User: The target is bacterial L-threonylcarbamoyladenylate synthase: MIKNIPIDHPEIYSICKHSLDCGKVVIYPTDTLYGFGVDARNAAAIKKLNRIKRRSSPMSIVVKNFDQLSRFAILSKEKKKFVKQNINKKTTFILPSIDGIVHKSIMGDNNLIGYRVPNNTIGPKLVSKIGYPITTTSVNRHGRKPMINPEEMIDEFGKEVDIIINAGVLPTTTGSTIYILKNDQFQILR

The starting design is a 63-residue minibinder: RELKLPPKITLEEFLEYVKKNLTPSQRERFERELAEFIETNGADDPFGLIDFAFRFFSRVQKE

Folding the sequences together gives this model.
Amino acid sequence: MIKNIPIDHPEIYSICKHSLDCGKVVIYPTDTLYGFGVDARNAAAIKKLNRIKRRSSPMSIVVKNFDQLSRFAILSKEKKKFVKQNINKKTTFILPSIDGIVHKSIMGDNNLIGYRVPNNTIGPKLVSKIGYPITTTSVNRHGRKPMINPEEMIDEFGKEVDIIINAGVLPTTTGSTIYILKNDQFQILR
Amino acid sequence: RELKLPPKITLEEFLEYVKKNLTPSQRERFERELAEFIETNGADDPFGLIDFAFRFFSRVQKE
């Protein structure tokens, strides 16, 4: 049975860490939508998440801050400056990356990883506490629009998800702005 | 050999741009495989669709 944990719970980080360390799926709020999170290095946890959503394509991750992103991604100094200036503006950066950061099943071709650092949200702080990146993908069944209401998520996923970090109904239904590096230039996809 | 993308486009425009750089038979294959990708993975994840399209384009250039 899913545990409904309010976002201001005094032990929220230790509760989530235990769940994630055990390979469980959690639902947590971001600066855009709620997301499904698992340990991004854990093949079995990723496979479970893929079964819930009926998908097997690449998946973005949350990292703790820009400095961590900059150690993982393969970028020139100029490109790092651009990423630093934009990473906290509801964005995802799809970047070539070093090996060993996440399980290969959520990477794109040529070691692409989708990075998020959602400012003033629980995700980056949770990553800092647990010591590994977590996935972020919208909360929905295959072919359905993303959900924004935690009560509906509990009804739909209550037997498949270990905890939900409940921040109430989120104000937006739109995802992040996507940046991808191609031909040594950033391309913006809405 | 490489796509020359506009600096800012929608996902729909991106997919059309990839198709414009394919032969007619390659476009037919692209449409079929894109439909299969969406059926399997959904259409709500831009990362997956972008990755699919780049992988397809790269593959057909080696043929």
């Amino acid at each position: 049975m899913i545990k409904n944990i309010p976002i201001d719970h005094p032990e929220i980080y230790s509760i989530c860490k235990h769940s994630l360390d055990c390979g469980k799926v959690v639902i947590y709020p971001t600066d855009t939508l709620y997301g499904f999170g698992v340990d991004a290095r854990n093949a079995a946890a990723i496979k479970k998440l893929n079964r819930i959503k009926r998908r097997s394509s690449p998946m973005s991750i949350v990292v703790k801050n820009f400095d961590q992103l900059s150690r993982f991604a393969i970028l020139s100094k100029e490109k790092k400056k651009f990423v630093k200036q934009n990473i906290n503006k509801k964005t995802t950066f799809i970047l070539p990356s070093i090996d060993g950061i996440v399980h290969k099943s959520i990477m794109g071709d040529n070691n692409l990883i989708g990075y998020r650092v959602p400012n003033n949200t629980i995700g980056p702080k949770l990553v800092s506490k647990i010591g590994y990146p977590i996935t972020t993908t919208s909360v929905n069944r295959h072919g359905r629009k993303p959900m924004i209401n935690p009560e509906e998520m509990i009804d739909e996923f209550g037997k498949e998800v270990d905890i939900i970090i409940n921040a109430g109904v989120l104000p937006t239904t739109t995802g992040s702005t996507i940046y991808i590096l191609k031909n040594d230039q950033f391309q913006i996809l809405r | 050999r490489e796509l020359k993308l506009p600096p800012k486009i929608t996902l729909e425009e991106f997919l059309e741009y990839v198709k414009k750089n394919l032969t007619p038979s390659q476009r037919e294959r692209f449409e079929r495989e894109l439909a299969e990708f969406i059926e399997t993975n959904g259409a709500d994840d831009p990362f997956g669709l972008i990755d699919f399209a780049f992988r397809f384009f790269s593959r057909v250039q080696k043929e």

Where does it sit?

Model: The binder's short strand pairs with target I188, its second helix meets the target loop around R55 and S57, and its third helix sets F47 among target P58, M59, I94 and L112. All structures and outcomes here are computed, not measured.

User: What comes of L to Q at position 5 with A to G at position 53?

Model: The modelled interface improves, making this the working design. Binder loop residue 5 moves from target Q187 to F82, and the strand's backbone hydrogen bonds shift from target I188 to Q187 and L189. This new register may explain the gain. Binder position 53 has no steady contact either way, and neither substitution is isolated.

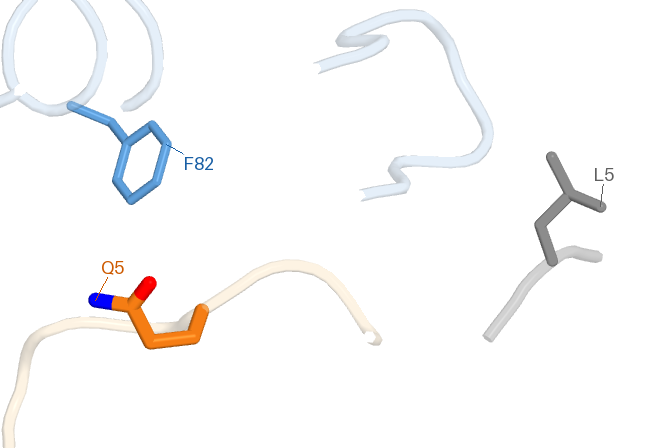
L to Q at position 5 near target F82, with the old binder overlaid on the new pose, the old side chain gray, the new orange and the target blue. Here and below, any dashes link polar atoms that lie close in one sampled model; some don't hold up in repeat predictions, and the text doesn't count them.

User: And I to S at position 9, E to A at position 28 and F to W at position 47?

Model: That design ranks far worse and cannot be placed reliably. Binder I9 normally rests against target F186 and I188, hydrophobic packing that serine probably cannot supply. Binder E28 has no steady contact to lose, but the three effects are inseparable.

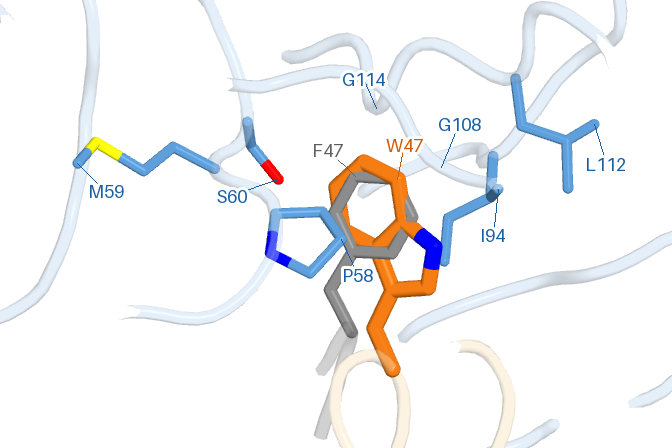
F to W at position 47, with target P58, M59, I94 and L112.

User: What about Q to L at position 5 with F to W at position 47?

Model: It ranks worse. Binder L5 returns to target Q187, and binder P6 leaves target F82, Y179 and Q185. The larger W47 keeps most of phenylalanine's contacts but loses target I113 and G114. Either change could matter.

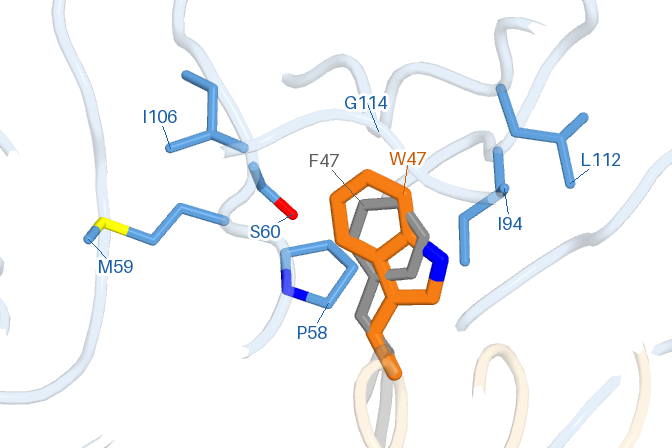
F to W at position 47, with target P58, I94, I106 and L112.

User: How about I to Y at position 9, G to K at position 42 and I to F at position 50?

Model: This is predicted to be very damaging, with no dependable pose. In the working design both isoleucines touch target I188, where aromatic rings may be too bulky. Replacing G42, which grazes target H142, might also strain the binder's loop.

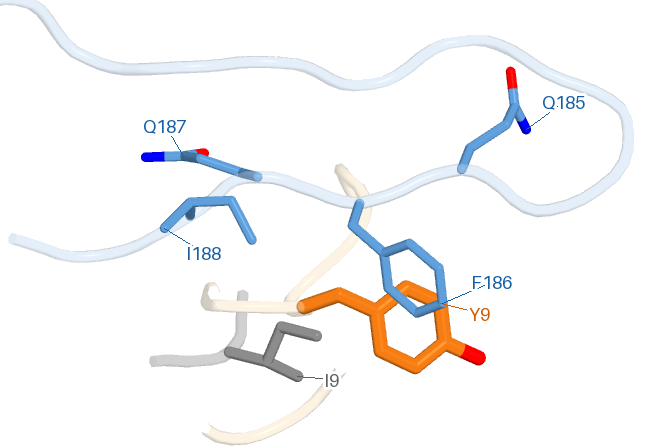
I to Y at position 9, overlaid on the earlier pose beside target F186 and I188.

User: What do P to K at position 7 and S to H at position 58 do?

Model: Predicted affinity increases, and both carry forward. Binder K7 keeps the backbone bond to target Q187, adds one to Q185 and lies against F186. Unlike proline, lysine has a backbone NH, which plausibly extends strand pairing. Binder H58, like serine, hydrogen-bonds to target D109, while binder E2 gains a salt bridge to target K81.

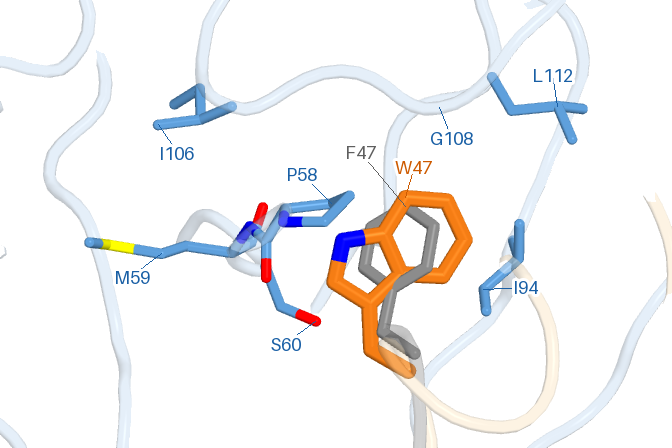
P to K at position 7, with target Q185 and F186.

User: Setting that pair aside, what about K to E at position 8 with F to W at position 47?

Model: Against the working design that precedes that pair, it is computed to be strongly unfavorable, and its placement is uncertain. Binder K8 normally lies along target Q187 and L189. The shorter, acidic glutamate may cover them poorly, though its effect is not isolated.

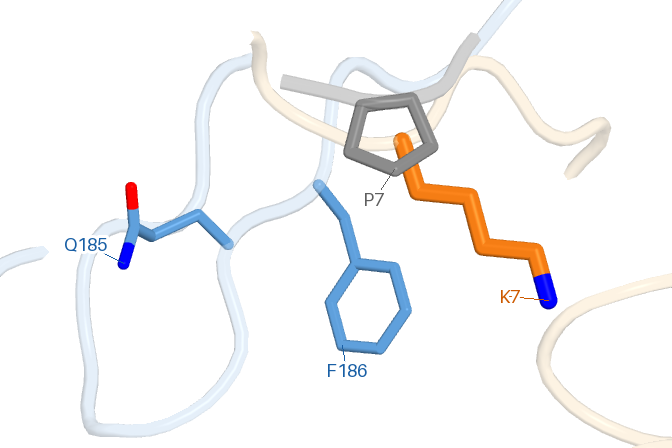
P to K at position 7, beside target Q185 and F186.

User: With K7 and H58 in place, how do Q to L at position 5 and L to M at position 11 fare?

Model: The modelled interface deteriorates sharply. Binder position 5 has no steady contact before or after, and position 11 only brushes the target, so local contacts explain little. Elsewhere, binder E2 loses its salt bridge and L3 leaves target E78 and K79.

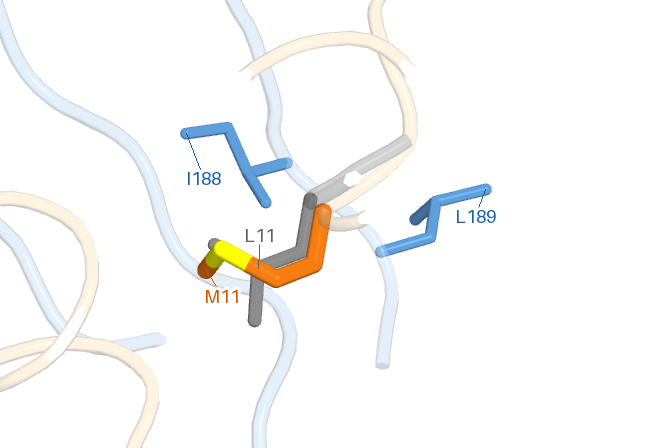
L to M at position 11, with target I188 and L189.

User: And N to L at position 41, G to I at position 48 and F to R at position 54?

Model: They rank far worse, without a reliable pose. Leucine cannot reproduce binder N41's hydrogen bond to the target S56 backbone. Isoleucine may crowd target S57 and P58, and arginine puts charge where binder F54 meets target L112, I180 and K182.

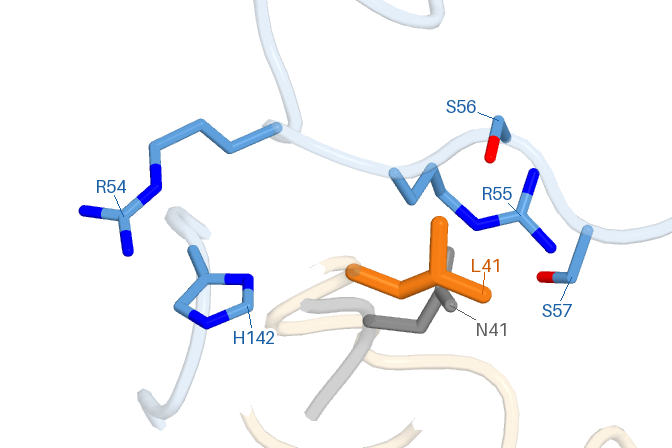
N to L at position 41, overlaid on the earlier pose near target R55, S56 and S57.

User: What about P to W at position 6 with I to V at position 9?

Model: Predicted affinity decreases greatly. Binder W6 keeps proline's partners and adds target L181. The smaller V9 retains its backbone bonds but stops packing against target F186 and I188, and binder E2 and L3 lose contacts. Those losses may outweigh the addition.

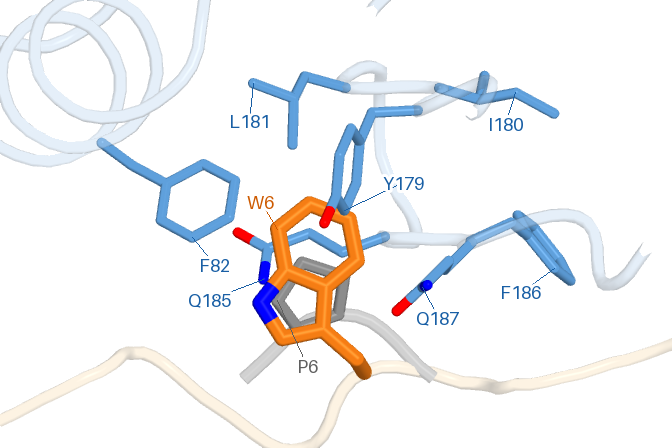
P to W at position 6, with target F82, Y179, L181 and F186.

User: And K to L at position 7 with F to K at position 47?

Model: The pair is predicted to be severely damaging, and no trustworthy pose emerges. Burying lysine in binder F47's largely nonpolar pocket is probably costly, though the strand substitution may contribute.

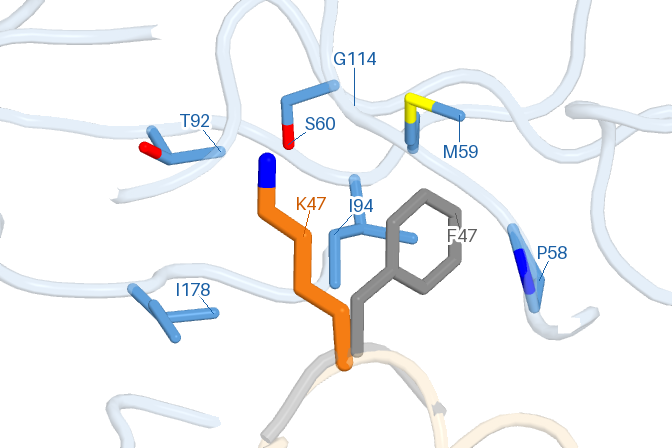
F to K at position 47, overlaid on the earlier pose among target P58, M59 and I94.

User: How about I to V at position 9 with F to L at position 47?

Model: It ranks far worse, with its placement unresolved. Both binder side chains stay hydrophobic but shrink, so they may underfill the surfaces around target F186 and I94, respectively.

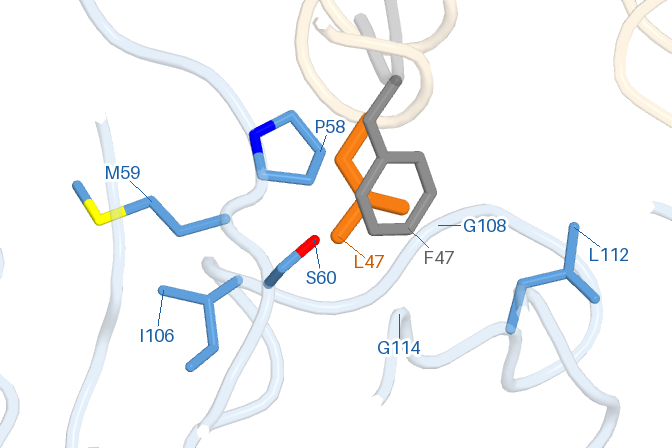
F to L at position 47, with target P58, M59 and L112.

User: What follows from E to D at position 39 and D to P at position 45?

Model: The modelled interface deteriorates substantially. Binder residue 39 loses its backbone hydrogen bond to target H142. Binder P45 touches target R55 but cannot keep aspartate's salt bridge to it or hydrogen bond to S57. The strand also slips back toward target I188.

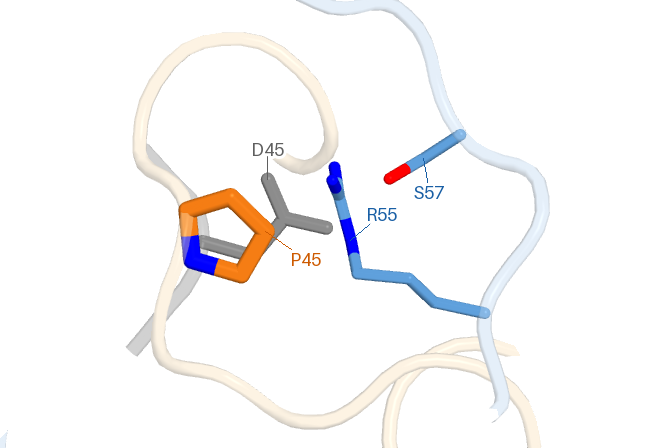
D to P at position 45, with target R55 and S57.

User: And K to R at position 8 with T to N at position 10?

Model: That is computed to be highly unfavorable. Although its charge is unchanged, binder residue 8 trades target Q187 and L189 for I188, and its neighbors pair with I188 too, suggesting a register shift. Binder position 10 only grazes target L189 either way.

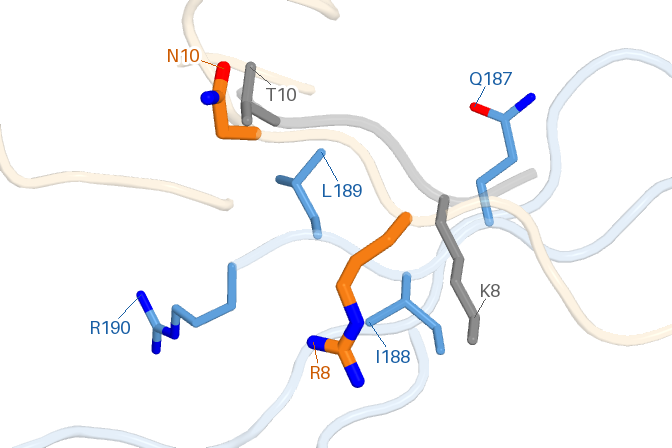
K to R at position 8 and T to N at position 10, with target Q187 through R190.

User: What about K to E at position 7 with I to M at position 9?

Model: Predicted affinity decreases steeply. Binder M9 finds new packing against target K182, Q187 and L189, but both substituted residues now make backbone bonds to target I188. The altered pairing seems a poor exchange.

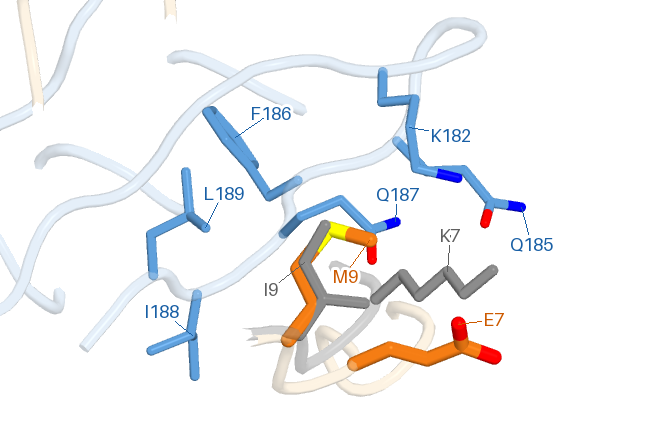
K to E at position 7 and I to M at position 9, with target K182 and Q185 through L189.

User: And K to D at position 7 with F to M at position 14?

Model: This ranks far worse and yields no convincing pose. Both original binder residues lean on target F186. Aspartate generally suits strands poorly, and methionine gives up an aromatic contact, so either could be responsible.

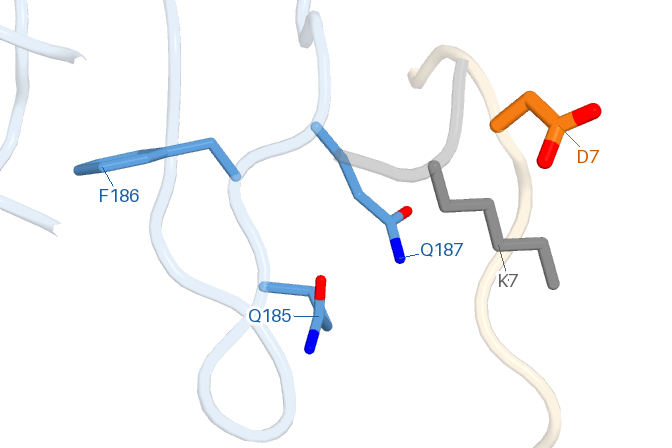
K to D at position 7, with target Q185, F186 and Q187.

User: How about N to Q at position 21, T to K at position 40 and F to W at position 47?

Model: The combination is predicted to be advantageous and becomes the working design. Binder W47 keeps the pocket contacts except target G114, K40 lightly brushes the target's R55 loop, and Q21 makes no steady contact. Binder K4 gains a backbone hydrogen bond to target Q185. Tryptophan evidently fits here, but no single substitution earns the credit.

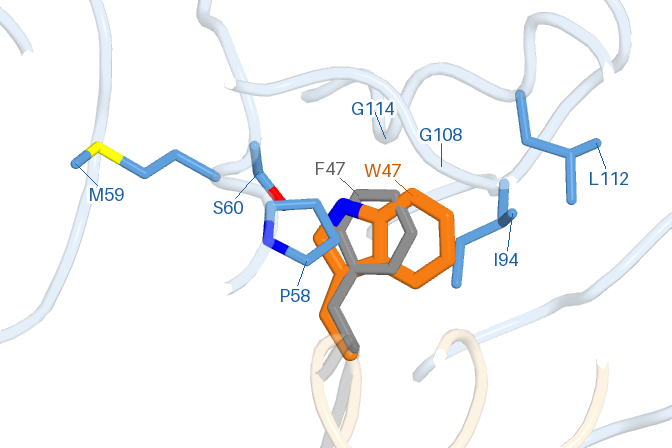
F to W at position 47, with target P58, M59, I94 and L112.

User: And Q to L at position 5, I to S at position 9 and E to D at position 31?

Model: The modelled interface deteriorates. Binder S9 loses isoleucine's packing and pairs with target I188 and R190. Binder L5 moves to target K182 and Q187, while binder L3 leaves the target helix. Binder position 31 still has no steady contact.

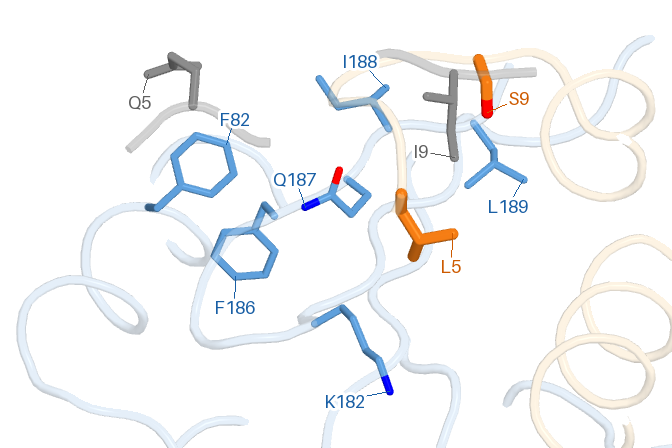
Q to L at position 5 and I to S at position 9, with target F82, K182, F186 and I188.

User: Which design ranks best overall?

Model: The one carrying Q5, K7, Q21, K40, W47, G53 and H58, which ranks far better than the start and has a confidently predicted interface: RELKQPKKITLEEFLEYVKKQLTPSQRERFERELAEFIEKNGADDPWGLIDFGFRFFHRVQKE

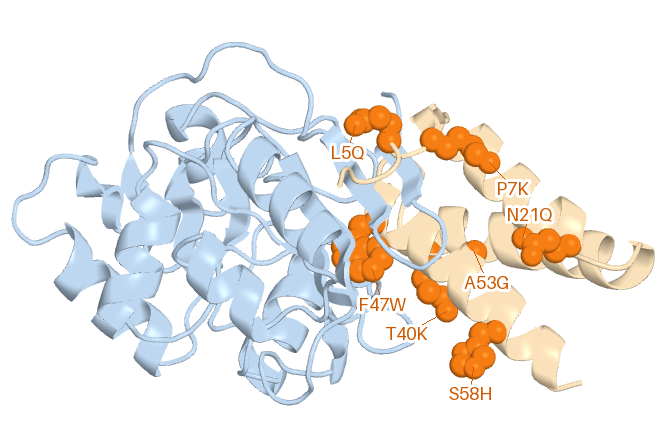
The final complex, with the target pale blue, the binder pale orange and substituted side chains as orange spheres.

User: What does this target want from a binder?

Model: The predictions favor a binder strand, K7, K8 and I9, paired with target Q185, Q187 and L189, with binder L3 and P6 against target F82. They favor an aromatic ring at binder position 47, hydrophobic support from F14, I50 and F54, and polar partners for the target's loops: binder N41 and D45 near target R55, and binder D51 and H58 at target D109.

They disfavor designs that shift pairing toward target I188, replace binder I9, restore L5, put acidic residues at 7 or 8, or put lysine or leucine at 47. Because the substitutions always come in combinations, each preference remains an inference.